Side-chain replacements in a minibinder against a nucleotidyltransferase domain

The target is a nucleotidyltransferase domain-containing protein from Bacillota.

Target sequence: MSVTRFVNRERVIELLRQCARQLVASIPDTRVYLFGSYATGRPTPRSDADVAVVIRGPLPSSPAYPAEVERLARDIFLQAPVPVDLFVFTEAEFREGAQTGKGVAGVAARHGIPL

Starting binder sequence: EDIFFDEEIYEFYMKYRKKMSPRARREAIRIIKKNKKLYQLSGSPLSRAYKFSGDYETYKRIWRKLRRYYVRLALEELRKLLQ

A model of the two together, with the target as the first chain:
């Protein structure tokens, strides 16, 4: 329906939740959080959505696994109604972000909302 | 409709869409989608660099510069389509 200039915050979040559900269905060990202006403030029409993907539980032994998660997530979130700034974290990295408050991890872990 | 990643591209398309044939509109959409994809993919190394350190506001400023670059490319291609 809507053109991007008139899509409101709640509509964008709804469509991002659809993307997040698709990712979690594909990789059940993931959780998705929205942060930045869409999560905590008043986004502008020029705002990108900031999205954190957290890999939970024991990691597979493959060193390529986090990169595979990132690739799939980026493909899924290309469907989003706004551009998406995507960050992939392990659960340990996300917890450290919450403890330190530093970097993008700190913003995401302290202020992110679940999708 | 969710292809417009920047207000400038949206305004350009809406201003000229009535003058475009259906074929030209399809080509315009392809150009916009291509540049949106390139913009989104260009950020992967930058996002990894800023995960745990660096200033979040500096990161966002760099992202906005990349966005302006791909907007400029998209508009250049769209202008050529209308010539």
């Amino acid at each position: 329906m809507s053109v991007t200039r008139f899509v409101n915050r709640e509509r964008v979040i709804e469509l991002l939740r659809q993307c997040a559900r698709q990712l979690v269905a594909s990789i059940p060990d993931t959780r998705v959080y929205l942060f930045g202006s869409y999560a905590t403030g008043r986004p502008t029409p020029r705002s990108d959505a900031d999205v954190a993907v957290v890999i939970r539980g024991p990691l597979p032994s493959s060193p390529a696994y986090p990169a595979e998660v990132e690739r799939l997530a980026r493909d899924i979130f290309l469907q989003a109604p706004v551009p998406v700034d995507l960050f992939v974290f392990t659960e340990a990295e996300f917890r450290e972000g919450a403890q330190t408050g530093k970097g993008v991890a700190g913003v995401a872990a302290r202020h992110g909302i679940p999708l | 409709e969710d292809i417009f990643f920047d207000e400038e591209i949206y305004e350009f398309y809406m201003k000229y869409r009535k003058k475009m044939s259906p074929r030209a509109r399809r080509e315009a959409i392809r150009i916009i989608k291509k540049n949106k994809k390139l913009y989104q993919l260009s950020g992967s190394p930058l996002s990894r660099a800023y995960k745990f350190s660096g200033d979040y506001e500096t990161y966002k400023r760099i992202w906005r510069k990349l966005r302006r670059y791909y907007v400029r490319l998209a508009l250049e291609e769209l202008r050529k389509l209308l010539q």

All structures and binding changes described here are computational predictions, not experimental observations.

Trial 1. In the binder, Asp6 to Glu alters a loop residue that grazes the target's Arg5, and Tyr50 to His alters a helix 2 residue hydrogen-bonded, backbone to backbone, with the target's Val104. The variant underperforms the starting design in silico. It cannot be placed reliably on the target, and the old contacts do not explain why. The starting design remains the incumbent, the best so far.

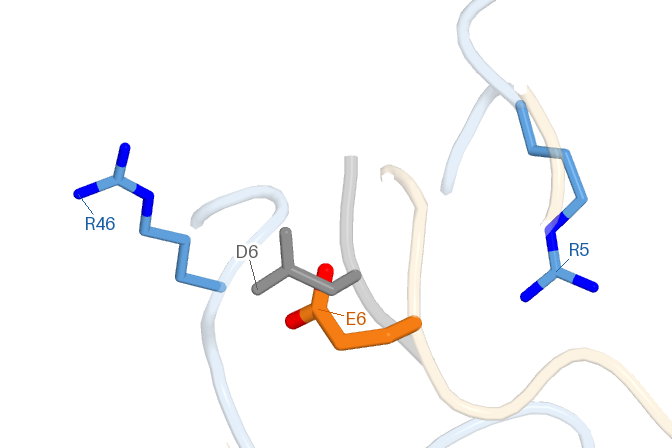
Asp6 to Glu near the target's Arg5 and Arg46, with the old side chain gray, the new one orange and target residues blue. In every panel, a dashed line is a polar contact in that particular model; only those that persist from model to model count as bonds in the text.

Trial 2. Glu1 to Gln and Lys15 to Arg affect residues without steady target contacts. With them come Gln40 to Met, against the target's Leu78, and Arg67 to Lys, at its Arg46 and Asp48 and close to its like-charged Arg5. The variant is level by the score and is not kept. Met40 adds contacts with the target's Arg74 and Val84, while Lys67 retains the Asp48 salt bridge and clears Arg5, to no net benefit.

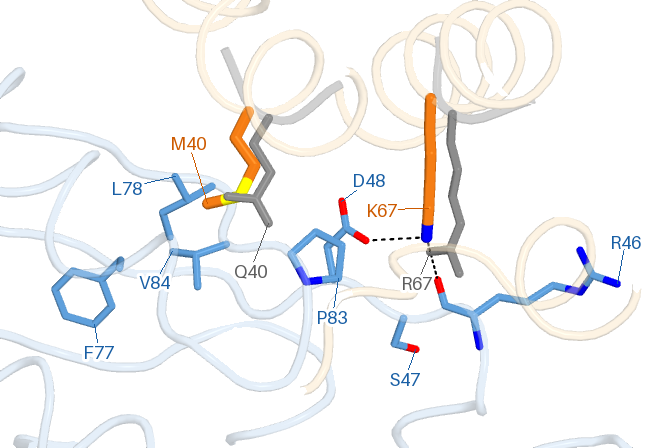
Gln40 to Met and Arg67 to Lys, with target residues including Arg46, Asp48, Leu78 and Val84.

Trial 3. Lys51 to Ser shortens a side chain that lies on the target's Phe89 and pairs with its Glu93, at a position also hydrogen-bonded to the target backbone at Val88, Val104 and Ala105. Tyr59 to Ala removes a helix 3 ring resting on the target's Asp85 and Phe87. The pair is predicted to diminish binding and is dropped. No dependable pose emerges, plausibly because small side chains leave both sites underfilled.

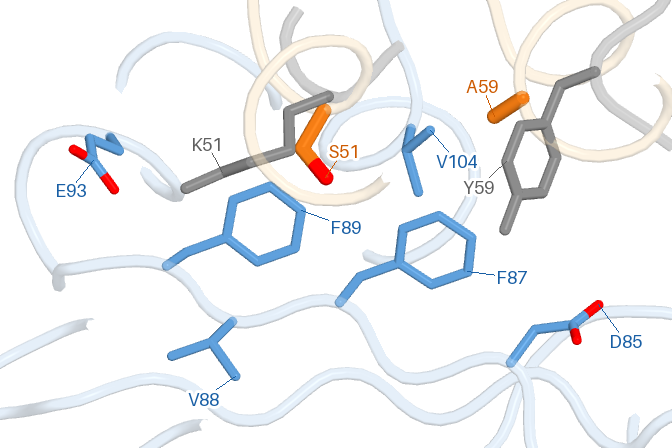
Lys51 to Ser and Tyr59 to Ala, with target residues including Asp85, Phe87, Phe89 and Glu93.

Trial 4. Lys51 to Met removes the charge facing the target's Glu93. Tyr56 to His changes a helix 3 residue that nestles against the target's Phe35, Val104 and Val107 and hydrogen-bonds to its Asp50. The modelled interface deteriorates sharply, and the incumbent stands. The binder's placement becomes uncertain. Methionine cannot form a salt bridge and histidine covers less hydrophobic surface, so either could be responsible.

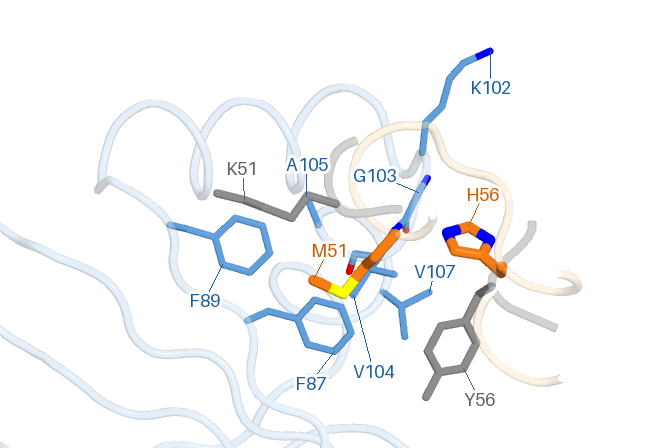
Lys51 to Met and Tyr56 to His, overlaid on the earlier pose near the target's Phe87, Phe89, Val104 and Val107.

Trial 5. The replacements are Glu7 to Gln, beside the target's Arg5; Ser47 to Phe, against its Phe87; Lys51 to Tyr, at its Phe89 and Glu93; and Lys60 to Gln, where the lysine pairs with its Asp50 and Asp85. Together they are predicted to destabilize the complex greatly and are discarded. Again no pose is trustworthy; crowding and lost charge pairs are possible causes. Every Lys51 replacement tried accompanies a setback, but none is tested alone.

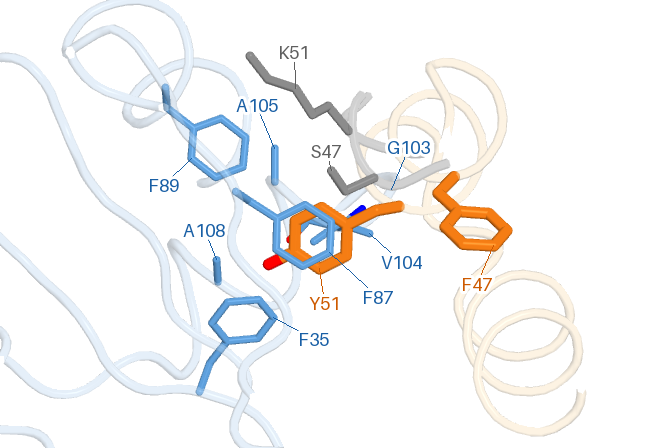
Lys51 to Tyr and Ser47 to Phe, overlaid on the earlier pose near the target's Phe35, Phe87, Phe89 and Val104.

Trial 6. Leu41 to Lys changes a helix 2 residue with no steady hold on the target. The variant outperforms the incumbent in silico and succeeds it. Lys41 makes no steady contact either, so the effect is presumably indirect. The binder's Asp2, Gly54 and Tyr59 gain contacts with the target's Arg5, Gly103 and Val104, respectively, while polar links to the target's Glu70 and Glu93 lapse.

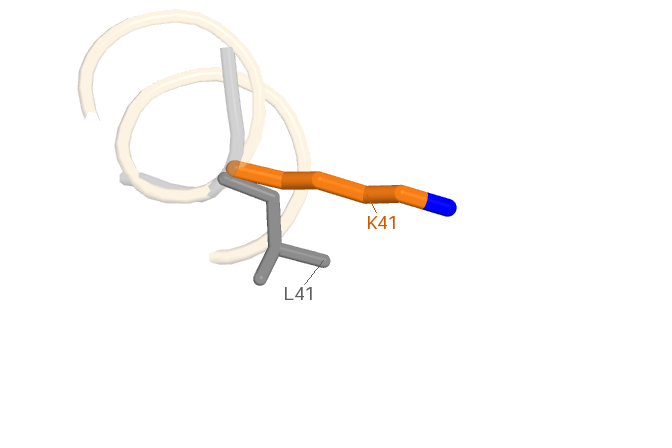
Leu41 to Lys, with the old binder overlaid on the new pose and no target residue near enough to draw.

Trial 7. Pro22 to Arg and Gln40 to Met alter helix 2 residues, neither of which steadily touches the target in the new incumbent. Predicted binding is essentially unchanged, and neither is adopted. Arg22 stays clear of the target, and Met40 reaches only its Val84, apparently too little to matter.

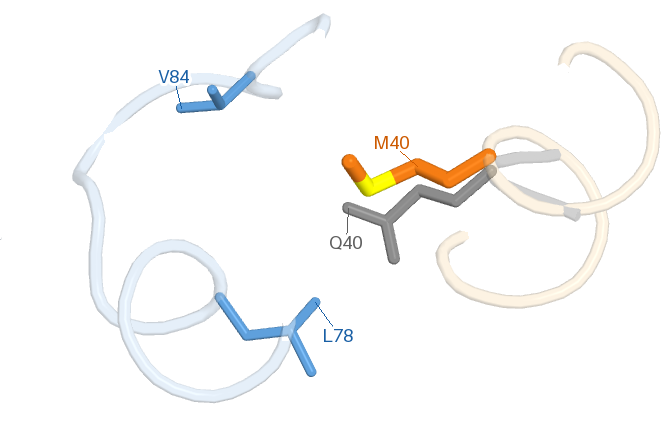
Gln40 to Met near the target's Leu78 and Val84, with the old binder overlaid on the new pose.

Trial 8. Gln40 to Met is now made alone, at the same unengaged position. The result is inferior by the score and is set aside. Met40 meets the target's Leu78 and Val84 and forms a backbone hydrogen bond with its Arg74, but the binder's Gly54 loses its bond to the target's Gly103. That loss may contribute; added hydrophobic contact evidently does not guarantee improvement.

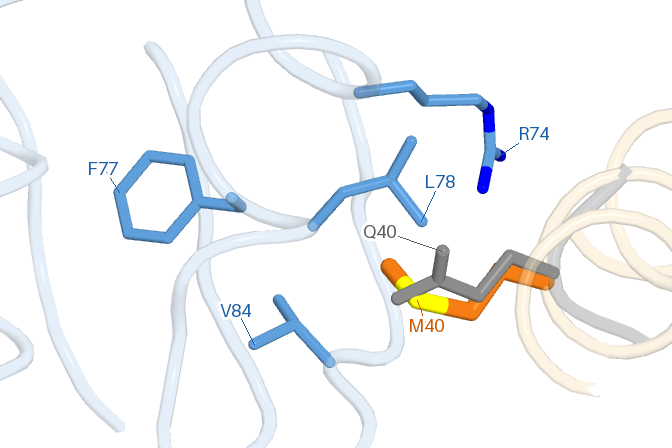
Gln40 to Met near the target's Arg74, Phe77, Leu78 and Val84, with the old binder overlaid on the new pose.

Trial 9. Gln40 to Met returns with Glu11 to Leu and Trp63 to Arg, whose old side chains merely brush the target's Val3 and Asp48, respectively. Tyr59 to Phe also removes the hydroxyl from a residue that hydrogen-bonds to the target's Asp85 and lies on its Phe87 and Val104. The modelled interface improves greatly, and this variant becomes the incumbent. Met40 settles among the target's Arg74, Phe77, Leu78, Pro83 and Val84, while Leu11 has no steady partner. Phe59 rests on the target's Asp85 and Phe87, and Arg63 forms a salt bridge with that Asp85. Trading a neutral hydrogen bond for a charge pair may suit this acidic site, although no single replacement can be credited.

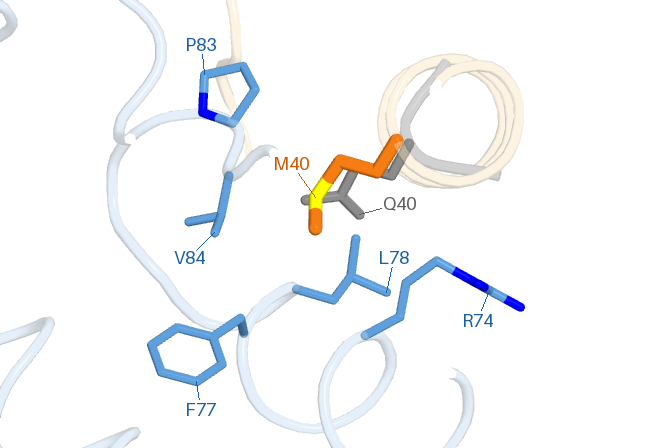
Gln40 to Met among the target's Arg74, Phe77, Leu78, Pro83 and Val84, with the old binder overlaid on the new pose.

Trial 10. Arg63 to Asn replaces the helix 3 side chain that lies along the target's Asp85 and pairs with its charge. The change is predicted to diminish binding, so Arg63 stays. Asn63 hydrogen-bonds to the target's Asp48 and Asp85, and the binder's Met40 loses touch with the target's Pro83. A short neutral amide appears to serve this acidic patch less well than a long cation.

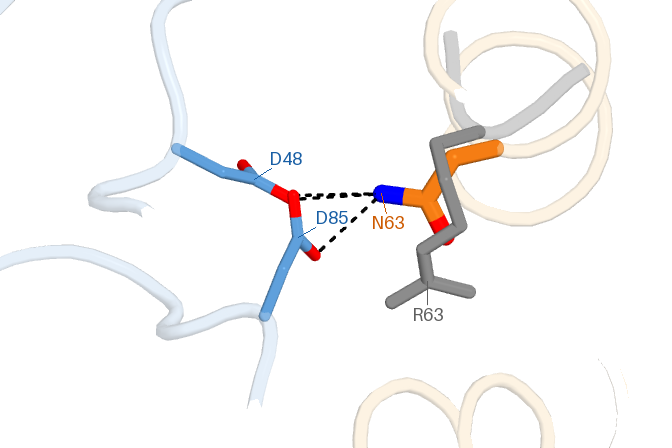
Arg63 to Asn beside the target's Asp48 and Asp85.

Trial 11. Ser44 to Leu removes a hydrogen-bonding partner of the target's Glu70 and Arg74, and Ser47 to Lys lengthens a residue at its Leu86 backbone and Phe87. Phe52 to Glu takes a ring off the target's Phe89 and Glu93, and Tyr56 to Leu takes another from its Phe35, Asp50, Val104 and Val107. The variant underperforms by a wide margin in silico and is rejected. Lys47 gains a salt bridge with the target's Glu70, but Leu44 only leans on Arg74, Glu52 just skims Gly103, and Leu56 retains only the valines. The lost aromatic packing and hydrogen bonds probably outweigh the new charge pair.

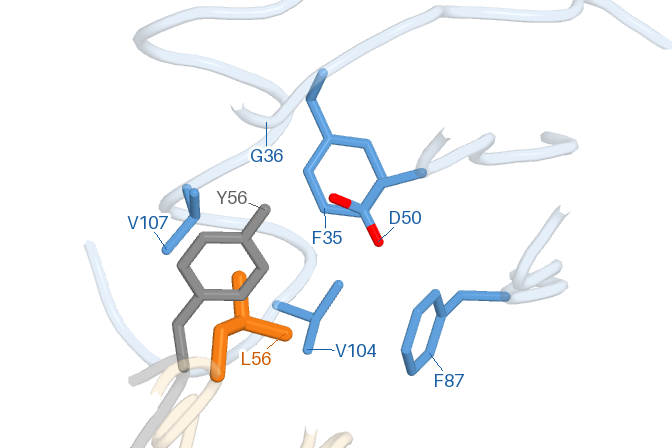
Tyr56 to Leu, with target residues including Phe35, Asp50, Val104 and Val107.

Trial 12. Glu7 to Val changes a helix 1 residue now resting on the target's Phe6. Arg67 to Lys changes one that bonds to the target backbone at Pro45 and Arg46, lies against Arg46 and pairs with Asp48. The combination is predicted to stabilize the complex and becomes the incumbent. Val7 fits against the target's Pro45 and Arg46, Lys67 keeps the Arg46 backbone bond and the salt bridge, and the binder's Lys60 adds packing on the target's Asp50. A compact nonpolar residue may suit this loop, but the two contributions are not separated.

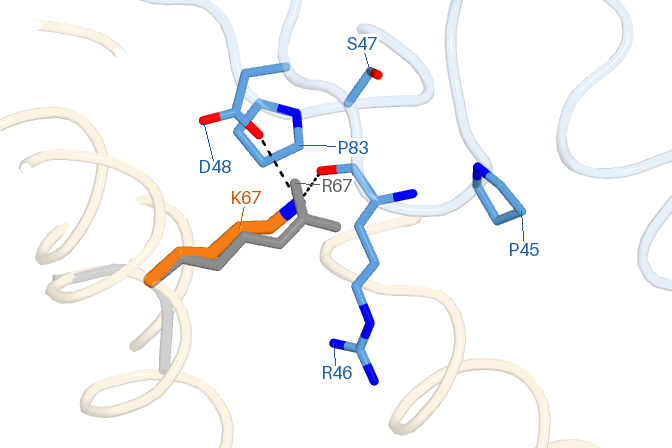
Arg67 to Lys, with target residues including Pro45, Arg46 and Asp48.

Trial 13. The replacements are Phe5 to Val, on the target's Pro83; Lys41 to Trp, now against its Arg74; Ser44 to Arg, at its Glu70 and Arg74; and Phe59 to Arg, on its Asp85 and Phe87. The variant is markedly inferior by the score and is not kept. Val5 and Trp41 retain the old partners, and Arg59 pairs with the target's Asp85. Arg44, however, gives up the serine's hydrogen bonds and brings positive charge close to the target's Arg74. That repulsion is a plausible cause, as is the loss of the ring at binder position 59.

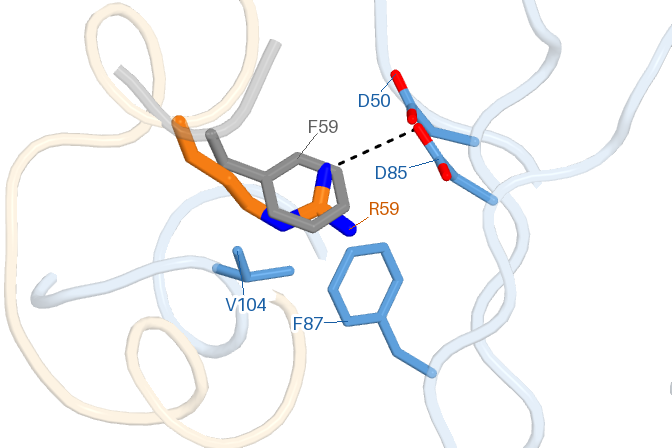
Phe59 to Arg near the target's Asp50, Asp85, Phe87 and Val104.

Trial 14. Lys15 to Arg exchanges cations at a helix 1 position without steady target contact. The variant ties with the incumbent in silico and is not adopted. Arg15 is equally unengaged, which likely explains the indifference.

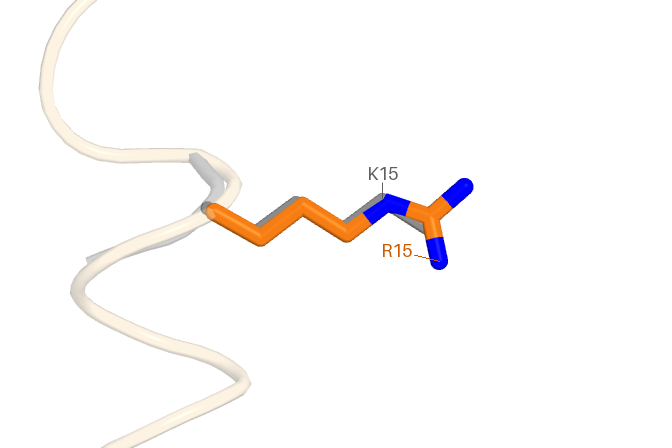
Lys15 to Arg, with no target residue near enough to draw.

Trial 15. Glu1 to Gln alters the binder's free terminus, and Ser53 to Tyr enlarges a loop residue that grazes the target's Gly103. The modelled interface holds steady, and the incumbent remains. Gln1 finds no partner and Tyr53 still only grazes Gly103, suggesting that both positions are peripheral.

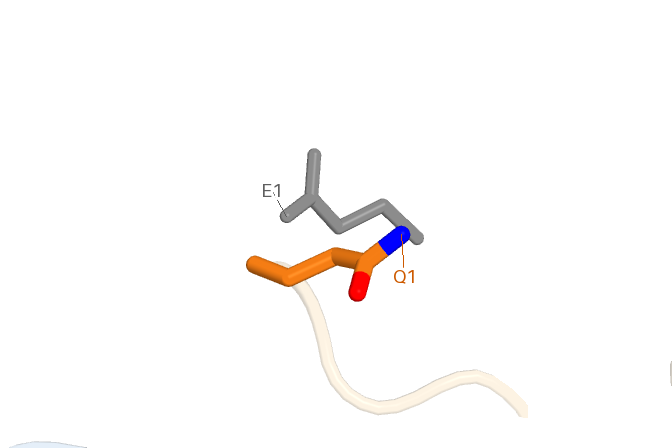
Glu1 to Gln, with the old binder overlaid on the new pose and no target residue near enough to draw.

Trial 16. Phe5 to Val shrinks a residue on the target's Pro83, and Lys37 to Arg changes one that pairs with its Asp75 and lies on its Leu78. Predicted binding scarcely moves, and neither is retained. Val5 only brushes Pro83, and Arg37 keeps Leu78 but loses the salt bridge. These contacts may be dispensable, or offset by new packing of the binder's Asp2 on the target's Pro81.

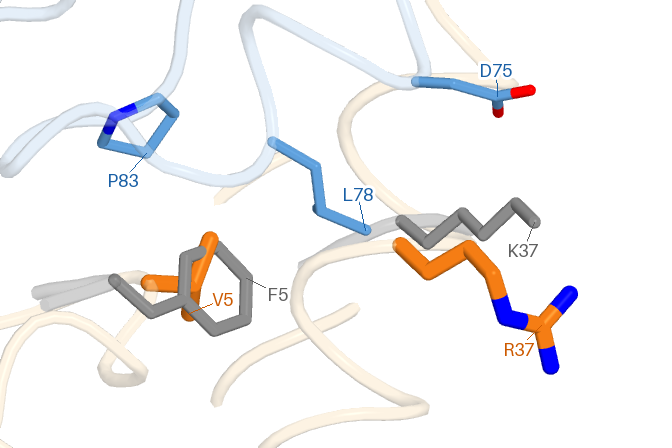
Lys37 to Arg and Phe5 to Val near the target's Asp75, Leu78 and Pro83.

Trial 17. Asp6 to Tyr removes a charge now paired with the target's Arg46, and Tyr56 to Trp enlarges the ring at its Phe35, Asp50, Val104 and Val107. The pair is predicted to destabilize the complex and is dropped. Tyr6 merely rests on Arg46, while Trp56 gains Phe87 but loses Val107 and the hydrogen bond to Asp50. The binder's Lys60 and Arg63 also lose packing on the target's aspartates. Either missing polar link could account for the decline.

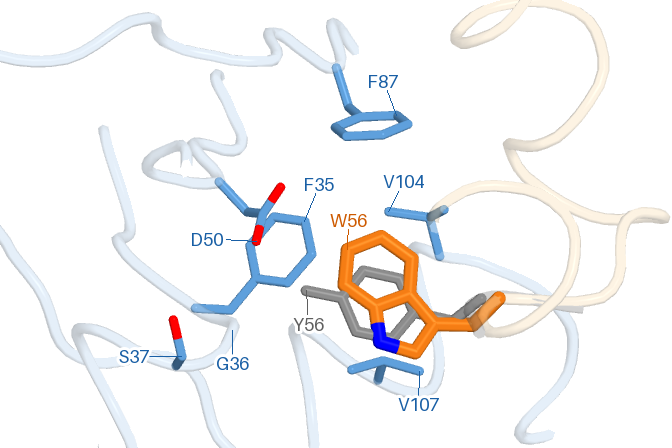
Tyr56 to Trp, with target residues including Phe35, Asp50, Phe87, Val104 and Val107.

The best design overall comes from trial 12. It carries Glu7 to Val, Glu11 to Leu, Gln40 to Met, Leu41 to Lys, Tyr59 to Phe, Trp63 to Arg and Arg67 to Lys. It far outperforms the starting design in silico, with a confidently modelled interface.

Final binder sequence: EDIFFDVEIYLFYMKYRKKMSPRARREAIRIIKKNKKLYMKSGSPLSRAYKFSGDYETFKRIRRKLKRYYVRLALEELRKLLQ

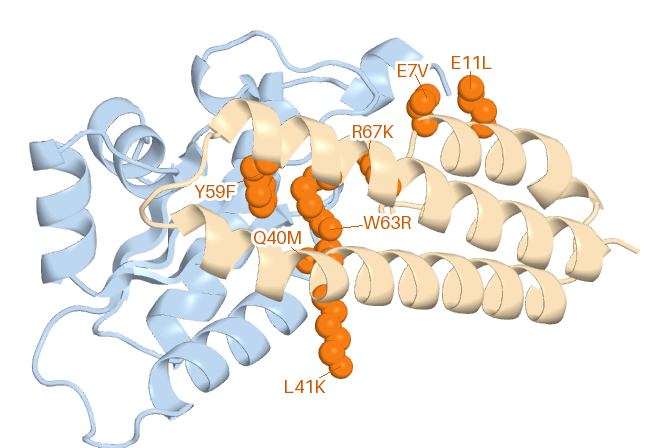
The final complex, with the target pale blue, the binder pale orange and side chains that differ from the start as orange spheres.

The predictions favor a binder with long cations at positions 60, 63 and 67, facing the target's Asp50, Asp85 and Asp48, respectively. They also favor aromatic rings at binder positions 52, 56 and 59, over the target's Phe89, Phe35 and Phe87, with Tyr56 supplying a hydrogen bond to Asp50 as well. On helix 2, Lys51 ties into the target's Glu93 and nearby backbone, and the small Ser44 and Ser47 provide hydrogen bonds. The binder's Met40 covers the hydrophobic patch around the target's Leu78 and Val84, but features in a gain only alongside other replacements. Around the target's Arg46, the best design places the acidic Asp6 and Glu8 and the compact Val7.

The predictions disfavor a short neutral residue at binder position 63. More tentatively, since the evidence comes from combined replacements, they argue against changing Lys51 or Tyr56, removing the rings at 52 or 59, and enlarging Ser44 or Ser47, particularly with a cation at 44 beside the target's Arg74.